# A nanobody against a Frankiaceae SseB domain protein

The target is an SseB protein N-terminal domain-containing protein from Frankiaceae.

Target sequence: MERELLTPSGQGDRGDADETLRAALVSRDEPAVAAALAGARVFVAIEARLVETDGDTGAEKTSEMVLVTLRVPSGATAIPAFSSVEALARWRRAARPVPVPGRLLGAEAVRAGHRAIVLDIAGPVMATIDGDLLRQLAAA

Starting nanobody, numbered sequentially like the target: EVQLQASGGGLVQAGGSLRLSCAASRSLSGVLGMGWYRQAPGKQRELVASIFIDGYEYYPDSVKGRFAISRDNAENTVYLQMNSLKPEDTAVYYCNTLTFSNRRFWGQGTQVTVSS

Folding the sequences together gives this model.
């Protein structure tokens, strides 16, 4: 059953921010951030969540790994994403960073019905990619 | 929706090994991760292995070092190699996917029975 093994992505990746994306974030120009994101590797946050018992009183709890998402006041959802492992750790140290291409994140955010990507929510410079910018990223 | 089919279960003696397979009905591109769960009679379903889009693997302590997850993108298949099996590993094993919407897509289960 061992035919071809794919090399895991991110091997040798130190978790540092993409330099073009970092520069765009510092500029505080959200269109520039979205353009840089299309060519960047960013991180999403994965956490373990305990599955609560429905009617079972069993002593065992189970957990599953889930994507951390945000709910905005309108009831819509967004994906928090991070330019670096450090940026994620600043927000939720216990969350596991998973590297994803920014282009994939954009396409999948739209497919899954999220209204926004919130990049680096814990700073130092936060950007929100929504509306037309999100659609442009998803189409890149 | 991805259709999943788990197979490879069976009866094995303690200390033995089994390899489970989970075939997807279409490409797994765009899923954030894939995983194996198990459920013993009277117990809740529990995670036993995950592999994420970047190849990162996660195992709970109960199986760490004994179970290994892998994927073959050309075959759209995920595997679970189970070694050093114990009677406590007896369960129905399920596979699933994790998407960016946090919806899990469950595979059909395959029974693993480990006799002492």

All structures and binding effects here are computed rather than measured, and they may be mistaken.

## L32Y and Y56K

In the binder, Leu32 of CDR1 rests against the target's Leu67, and Tyr56 of CDR2 lies along the target's Arg96. Replacing them together is predicted to be neutral, so the starting design remains the current lead. Tyr32 contacts the target's Ile46 and hydrogen-bonds to the Leu67 backbone, while Lys56 only grazes Arg96 and its surroundings. A gain at one position may offset a loss at the other.

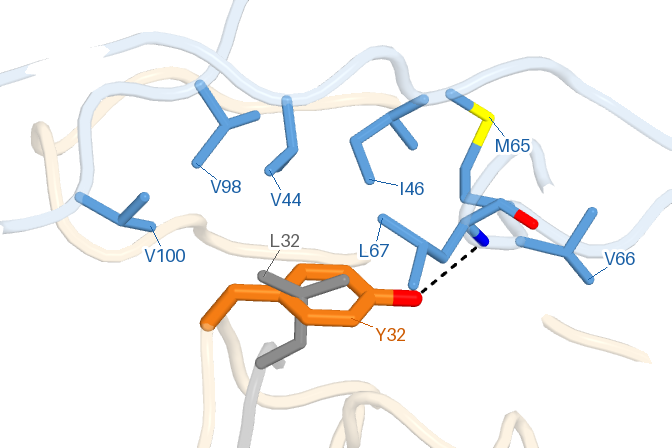
L32Y near the target's Ile46 and Leu67, with the old side chain in gray, the new one in orange and target residues in blue. In every panel, a dashed line is a polar contact in that particular model; the discussion ignores those that don't recur across predictions.

## G30S

Gly30 in CDR1 sits at the fringe of the target's helical Leu104 and Glu108. Serine is expected to make no difference and is not kept. It stays just as peripheral, and a new salt bridge from the binder's Arg26 to Glu108 brings no evident benefit.

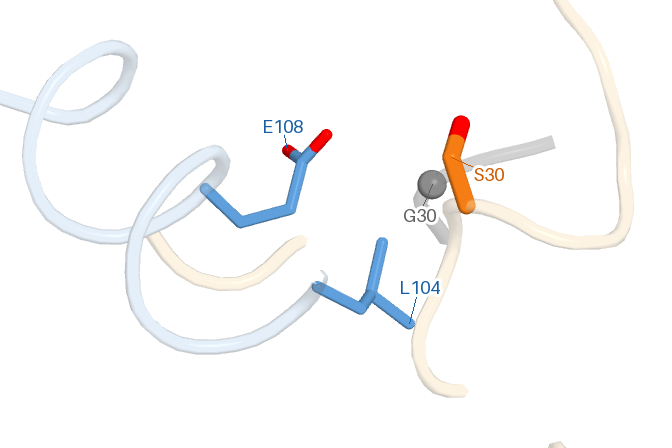
G30S beside the target's Leu104 and Glu108.

## Y56W and E57T

This CDR2 variant changes Tyr56, which leans on the target's Arg96, and Glu57, which has no persistent partner. The pair is predicted to be beneficial and becomes the current lead. Trp56 spans the target's Met65 and Arg96, while Thr57 remains uninvolved. The broader ring may cover more surface, but removing the glutamate's charge could also matter, and neither substitution is tested alone here.

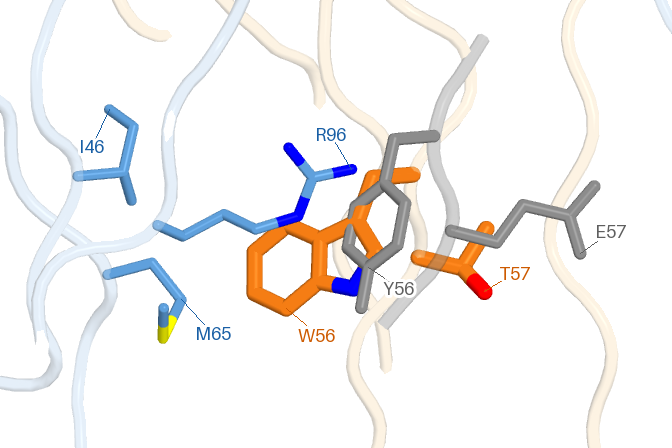
Y56W and E57T with the target's Ile46, Met65 and Arg96.

## W56V

The binder's Trp56 now lies across the target's Met65 and Arg96. Cutting it back to valine is expected to hurt, and tryptophan stays. Val56 keeps Arg96 but loses Met65, and the nanobody reorients, bringing its Arg26 close to both Glu108 and the like-charged Arg111 of the target. With the rest of CDR2 as it stands, valine seems too short to replace the ring.

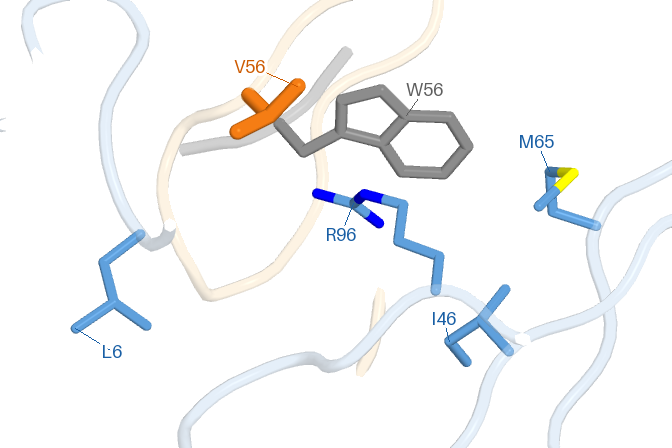
W56V near the target's Met65 and Arg96.

## Y58H

Tyr58 in CDR2 only brushes the target's Ser63. The prediction for histidine is neutral, leaving the current lead in place. His58 reaches the target's Met65, but the binder's framework Gln44 loses contact with the target's Thr53. Either ring appears acceptable here.

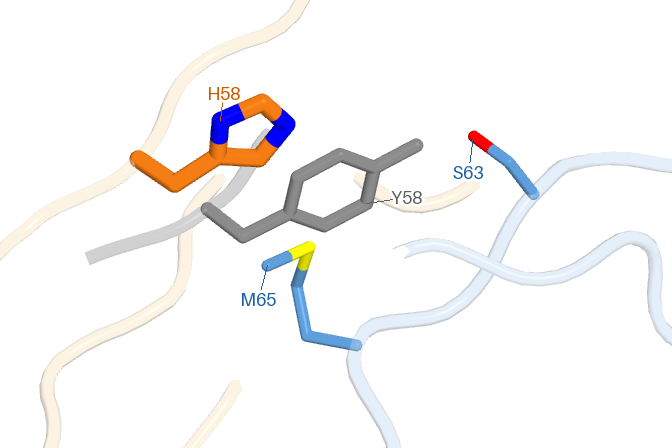
Y58H beside the target's Ser63 and Met65.

## F52Y and G55W

Within CDR2, Phe52 sits on the target's Ile46 and Met65, and Gly55 makes no lasting contact. This variant is predicted to be strongly deleterious and is dropped. Trp55 reaches the target's N-terminal stretch at Ser9, Gly10 and Asp13, and the nanobody settles differently, with Tyr52 and Trp56 both leaving Met65. The new contacts apparently cannot repay the disruption, which could come from the added hydroxyl, the bulky tryptophan or both.

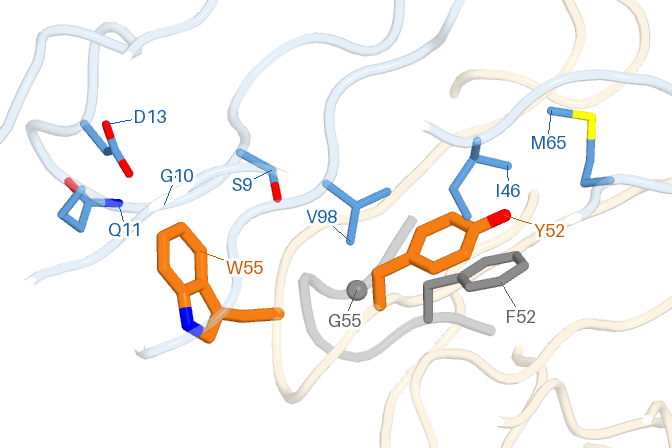
F52Y and G55W with the target's Ser9, Gly10, Asp13, Ile46, Met65 and Val98.

## L98Y and R104Y

In CDR3, Leu98 lightly touches the target's Met65, while Arg104 forms a salt bridge with the target's Glu64 and a hydrogen bond to the Met65 backbone. Tyrosine at both positions is expected to hurt badly, so neither is kept. Tyr98 makes fuller contact with Met65 and Tyr104 preserves the hydrogen bond, but the salt bridge is gone. That lost charge pair is a likely cause, although crowding by Tyr98 cannot be excluded.

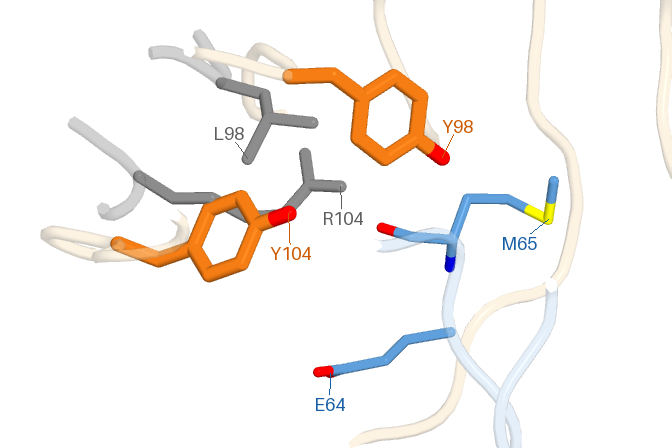
L98Y and R104Y at the target's Glu64 and Met65.

## D54A

Asp54 in CDR2 pairs with the target's Arg96 and rests on Pro99. Alanine is predicted to be neutral, and the current lead stands. Ala54 retains the Pro99 contact without the salt bridge, which suggests that this charge pair contributes little overall, perhaps because water competes for it.

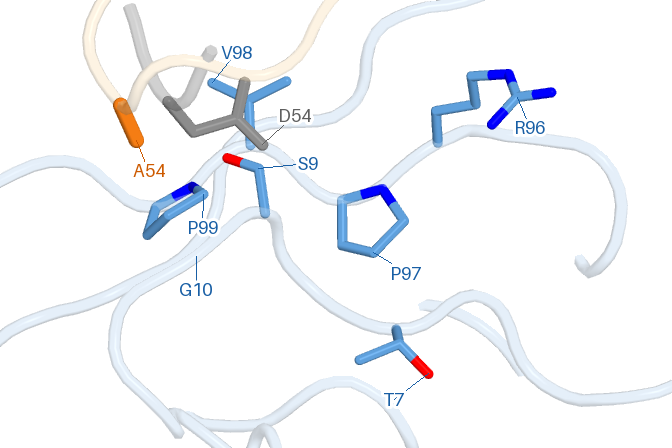
D54A near the target's Arg96 and Pro99.

## L32I

The binder's Leu32 nestles against the target's Ile46 and Leu67. No real change is expected from its isomer, which is not adopted. Ile32 only skims the target's Val44, Ile46, Val98 and Val100, while the binder's Glu46 picks up the target's Thr62. A snug fit at position 32 seems unnecessary.

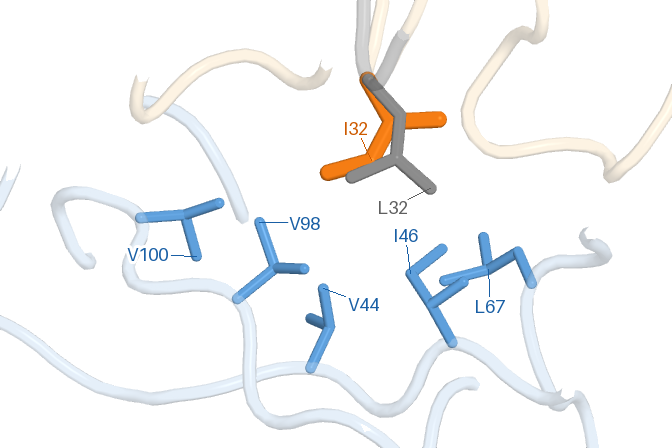
L32I among the target's Val44, Ile46, Leu67, Val98 and Val100.

## F52Y and F100L

The binder's Phe52 covers the target's Ile46 and Met65. Its Phe100, in CDR3, sits among the target's Leu67, Ile79, Val100, Leu105 and Glu108, with a backbone hydrogen bond to His114. Changing both is predicted to be deleterious, and the phenylalanines stay. Leu100 keeps the hydrogen bond and gains Ala109 but no longer reaches Ile79 or Val100. Tyr52 loosens its hold, and the binder's Leu32 loses its contacts too. Both largely nonpolar sites may prefer a plain aromatic ring, though their shares cannot be separated.

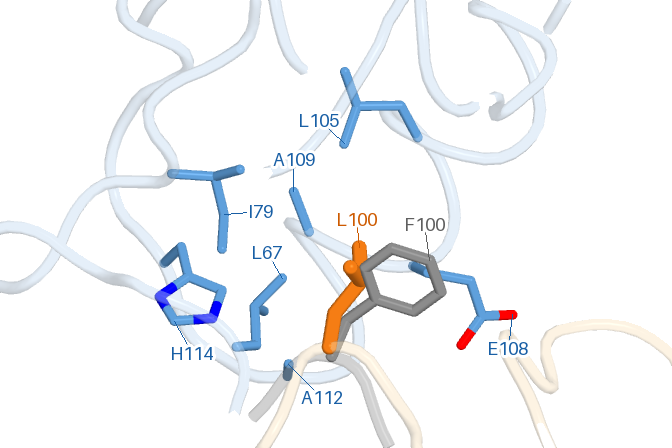
F100L among the target's Leu67, Ile79, Leu105, Glu108, Ala109 and His114.

## S29E

Ser29 in CDR1 makes glancing contact with the target's Leu104. Glutamate is expected neither to help nor to hurt, and is not carried forward. It remains equally marginal, probably with its charge in solvent.

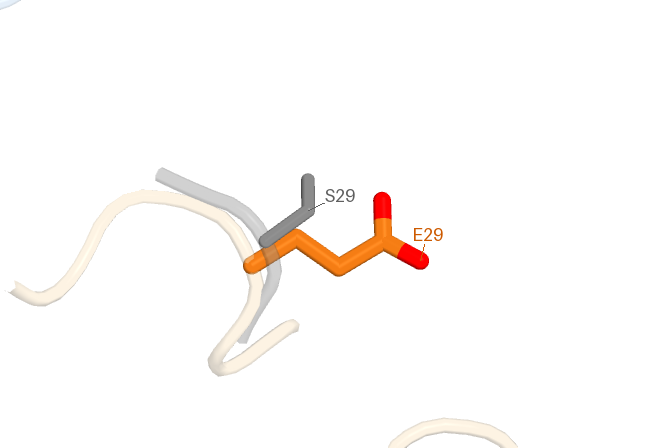
S29E, with no target residue close enough to be drawn.

## F52M and D54T

These substitutions replace the binder's Phe52, on the target's Ile46 and Met65, and Asp54, on the target's Arg96 and Pro99. A strongly deleterious effect is predicted, and the variant is set aside. The nanobody moves, Met52 exchanges Ile46 for the target's Val98, and Thr54 hardly reaches Pro99. Since alanine gave up the salt bridge harmlessly, the likelier causes are the missing ring at 52 or a branched side chain at 54.

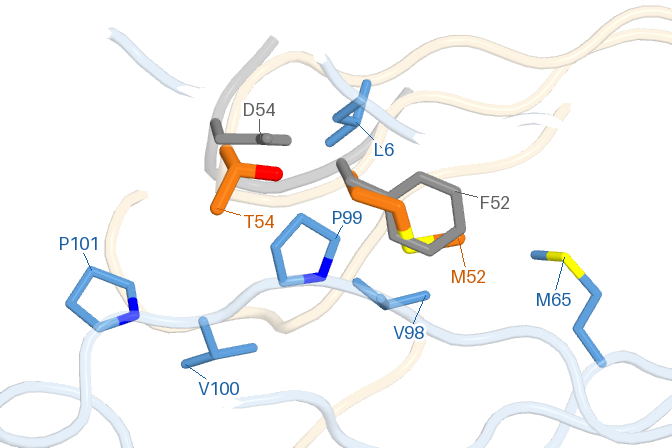
F52M and D54T near the target's Met65, Val98 and Pro99, with the old binder laid onto the new pose.

## I53Y and N102I

Ile53 in CDR2 skirts the target's Val98, Pro99, Val100 and Leu104. Asn102 in CDR3 lies against the target's Leu67 and hydrogen-bonds to its backbone. Together, the substitutions are expected to hurt severely and are discarded. The complex cannot be modelled reliably, so there are no new contacts to interpret. Isoleucine's side chain cannot hydrogen-bond and tyrosine may be too large, but both explanations are conjecture.

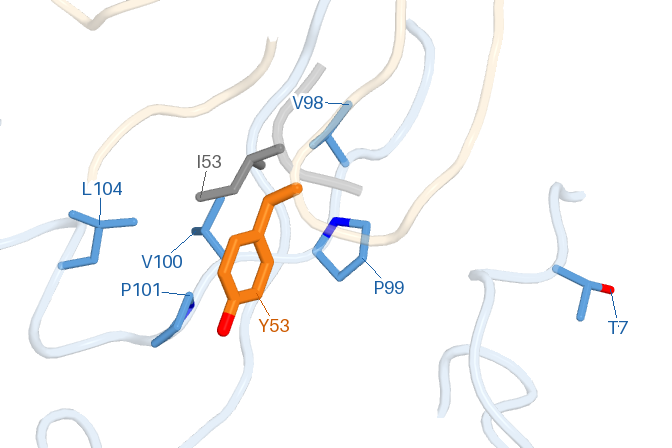
I53Y near the target's Val98, Pro99, Val100 and Leu104.

## D54E and F100L

Here the binder's Asp54, partner of the target's Arg96 and Pro99, is lengthened, and its Phe100 gives up the ring held between the target's Leu67 and Leu105. The variant is predicted to be highly deleterious, leaving the current lead unchanged. No trustworthy binding arrangement emerges. Both variants containing F100L fare poorly, which casts suspicion on it, though the longer acid may also fit badly.

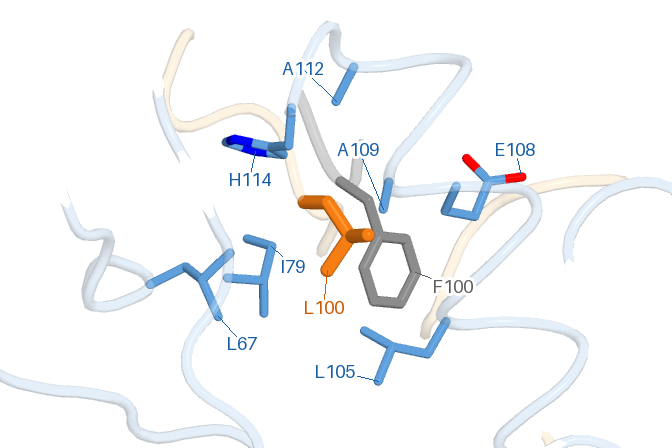
F100L with the target's Leu67, Ile79, Leu105, Glu108 and His114.

## S101F

Ser101 in CDR3 sits against Ala112 on the target's helix. Phenylalanine is expected to hurt, so serine is retained. The ring adds contact with the target's Arg111, but contacts rearrange elsewhere, with the binder's Leu32 leaving the target's Ile46 and Trp56 leaving Met65. Bulk against the helix may disturb how the loops sit.

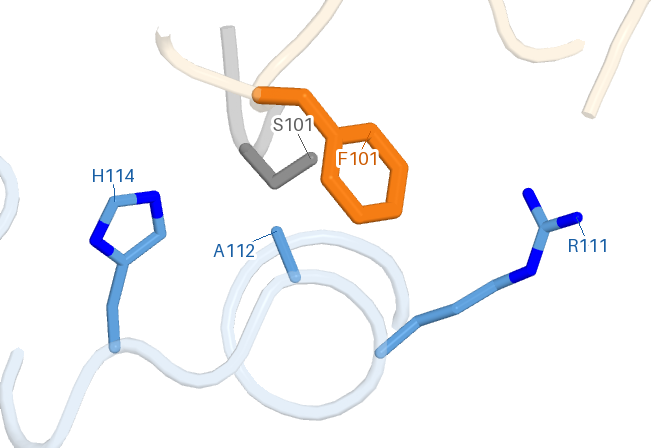
S101F beside the target's Arg111, Ala112 and His114.

## D54G

This substitution removes the side chain of the binder's Asp54, which meets the target's Arg96 and Pro99. It is expected to help, and the variant becomes the current lead. Gly54 itself scarcely contacts Pro99, but its neighbours adjust: Phe52 gains the target's Val98, Tyr58 gains Arg96, and Trp56 moves from Met65 to Pro8. Because alanine was neutral, the benefit probably comes from glycine's backbone freedom or minimal size more than from losing the charge.

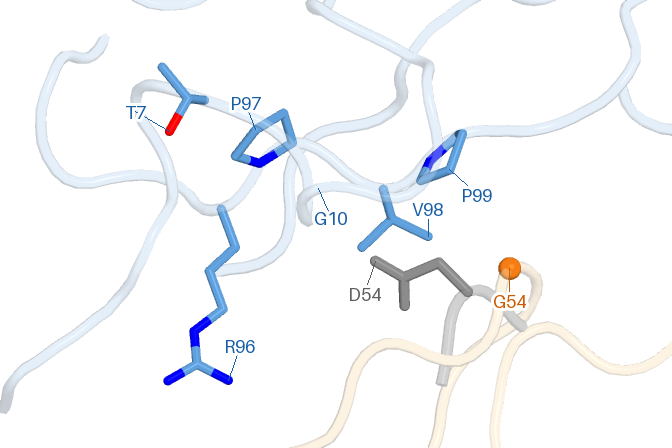
D54G near the target's Arg96, Val98 and Pro99.

## S29Y and S101Y

The binder's Ser29 is just within reach of the target's Leu104, and its Ser101 abuts Ala112. Two tyrosines here are predicted to be deleterious and are not kept. Tyr29 engages Leu104 and Tyr101 stays on Ala112, while the binder's Trp56 returns to Met65 and Tyr58 loses Arg96. The result echoes S101F and fits a dislike of bulk at 101, though Tyr29 may contribute.

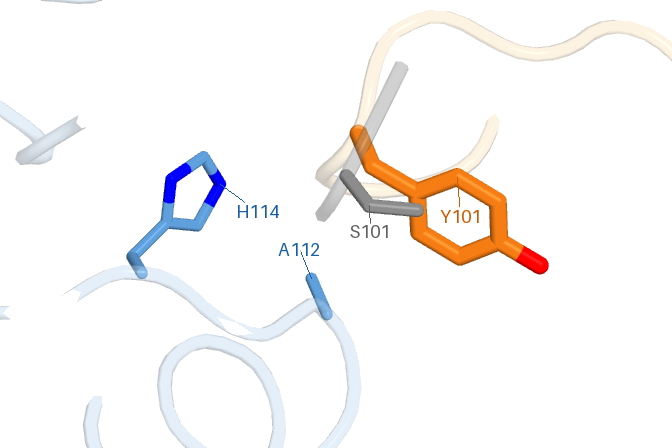
S101Y beside the target's Ala112 and His114.

## W56V with Gly54

In the current lead, the binder's Trp56 lies against Glu4 and Pro8 near the target's N-terminus. Valine is predicted to be beneficial and is carried forward. Val56 settles onto the target's Val98 and Pro99, a compact nonpolar patch suited to a short branched side chain. The same substitution was expected to hurt alongside Asp54, so glycine presumably gives the loop the room or flexibility to bring valine to this patch.

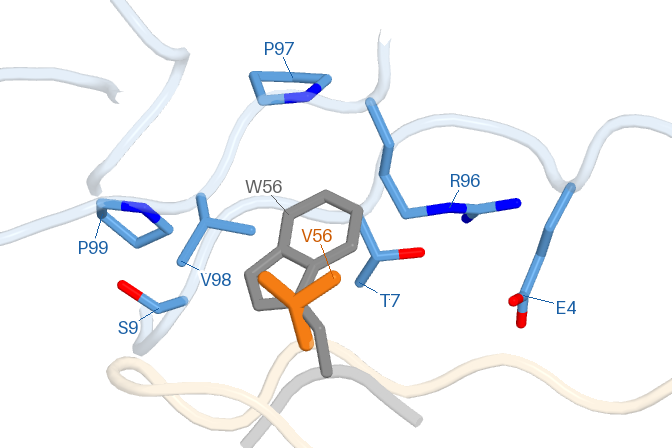
W56V near the target's Glu4, Arg96, Val98 and Pro99.

## The resulting design

This last variant is the best overall: EVQLQASGGGLVQAGGSLRLSCAASRSLSGVLGMGWYRQAPGKQRELVASIFIGGVTYYPDSVKGRFAISRDNAENTVYLQMNSLKPEDTAVYYCNTLTFSNRRFWGQGTQVTVSS

It differs from the start by D54G, Y56V and E57T, all in CDR2. It is predicted to be a large improvement, with a confidently modelled interface.

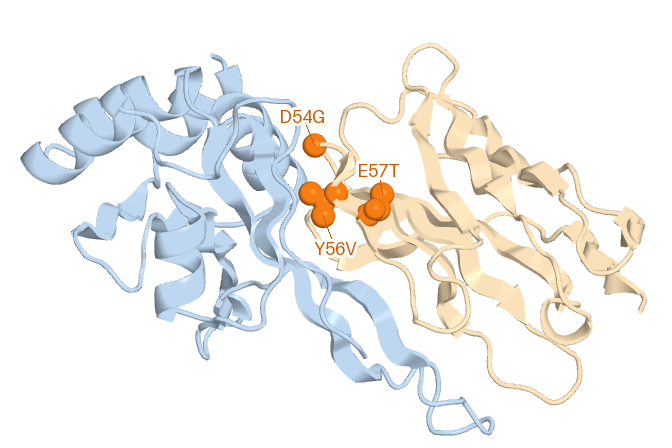
The final complex, with the target in pale blue, the binder in pale orange and side chains that differ from the start as orange spheres.

## What this target wants from a binder

The predictions favor nonpolar coverage of the target's strands, supported by polar anchors. The binder's Phe52 covers Ile46, Met65 and Val98, and its Phe100 fits between Leu67 and the helical Leu105 and Glu108. In CDR3, a hydrogen-bonding Asn102 holds the target's Leu67 backbone, and a positive Arg104 engages Glu64 and the Met65 backbone. Every variant altering one of these positions fares worse, although always with a second substitution present. The framework's Tyr37 adds a hydrogen bond to the target's Glu64 but is never varied.

In CDR2, the predictions favor glycine at 54 together with valine at 56, against the target's Val98 and Pro99. Without that glycine, tryptophan does better than valine. Binder positions 29, 30, 32 and 58 tolerate the single substitutions tried, with no predicted gain.

The predictions argue for keeping the binder's position 101 small, and for caution with large rings at 53, 55 and 98. They also discourage choosing a substitution merely because it adds contacts: the salt bridge to the target's Arg96 appears dispensable, and the way the whole loop sits seems to matter more.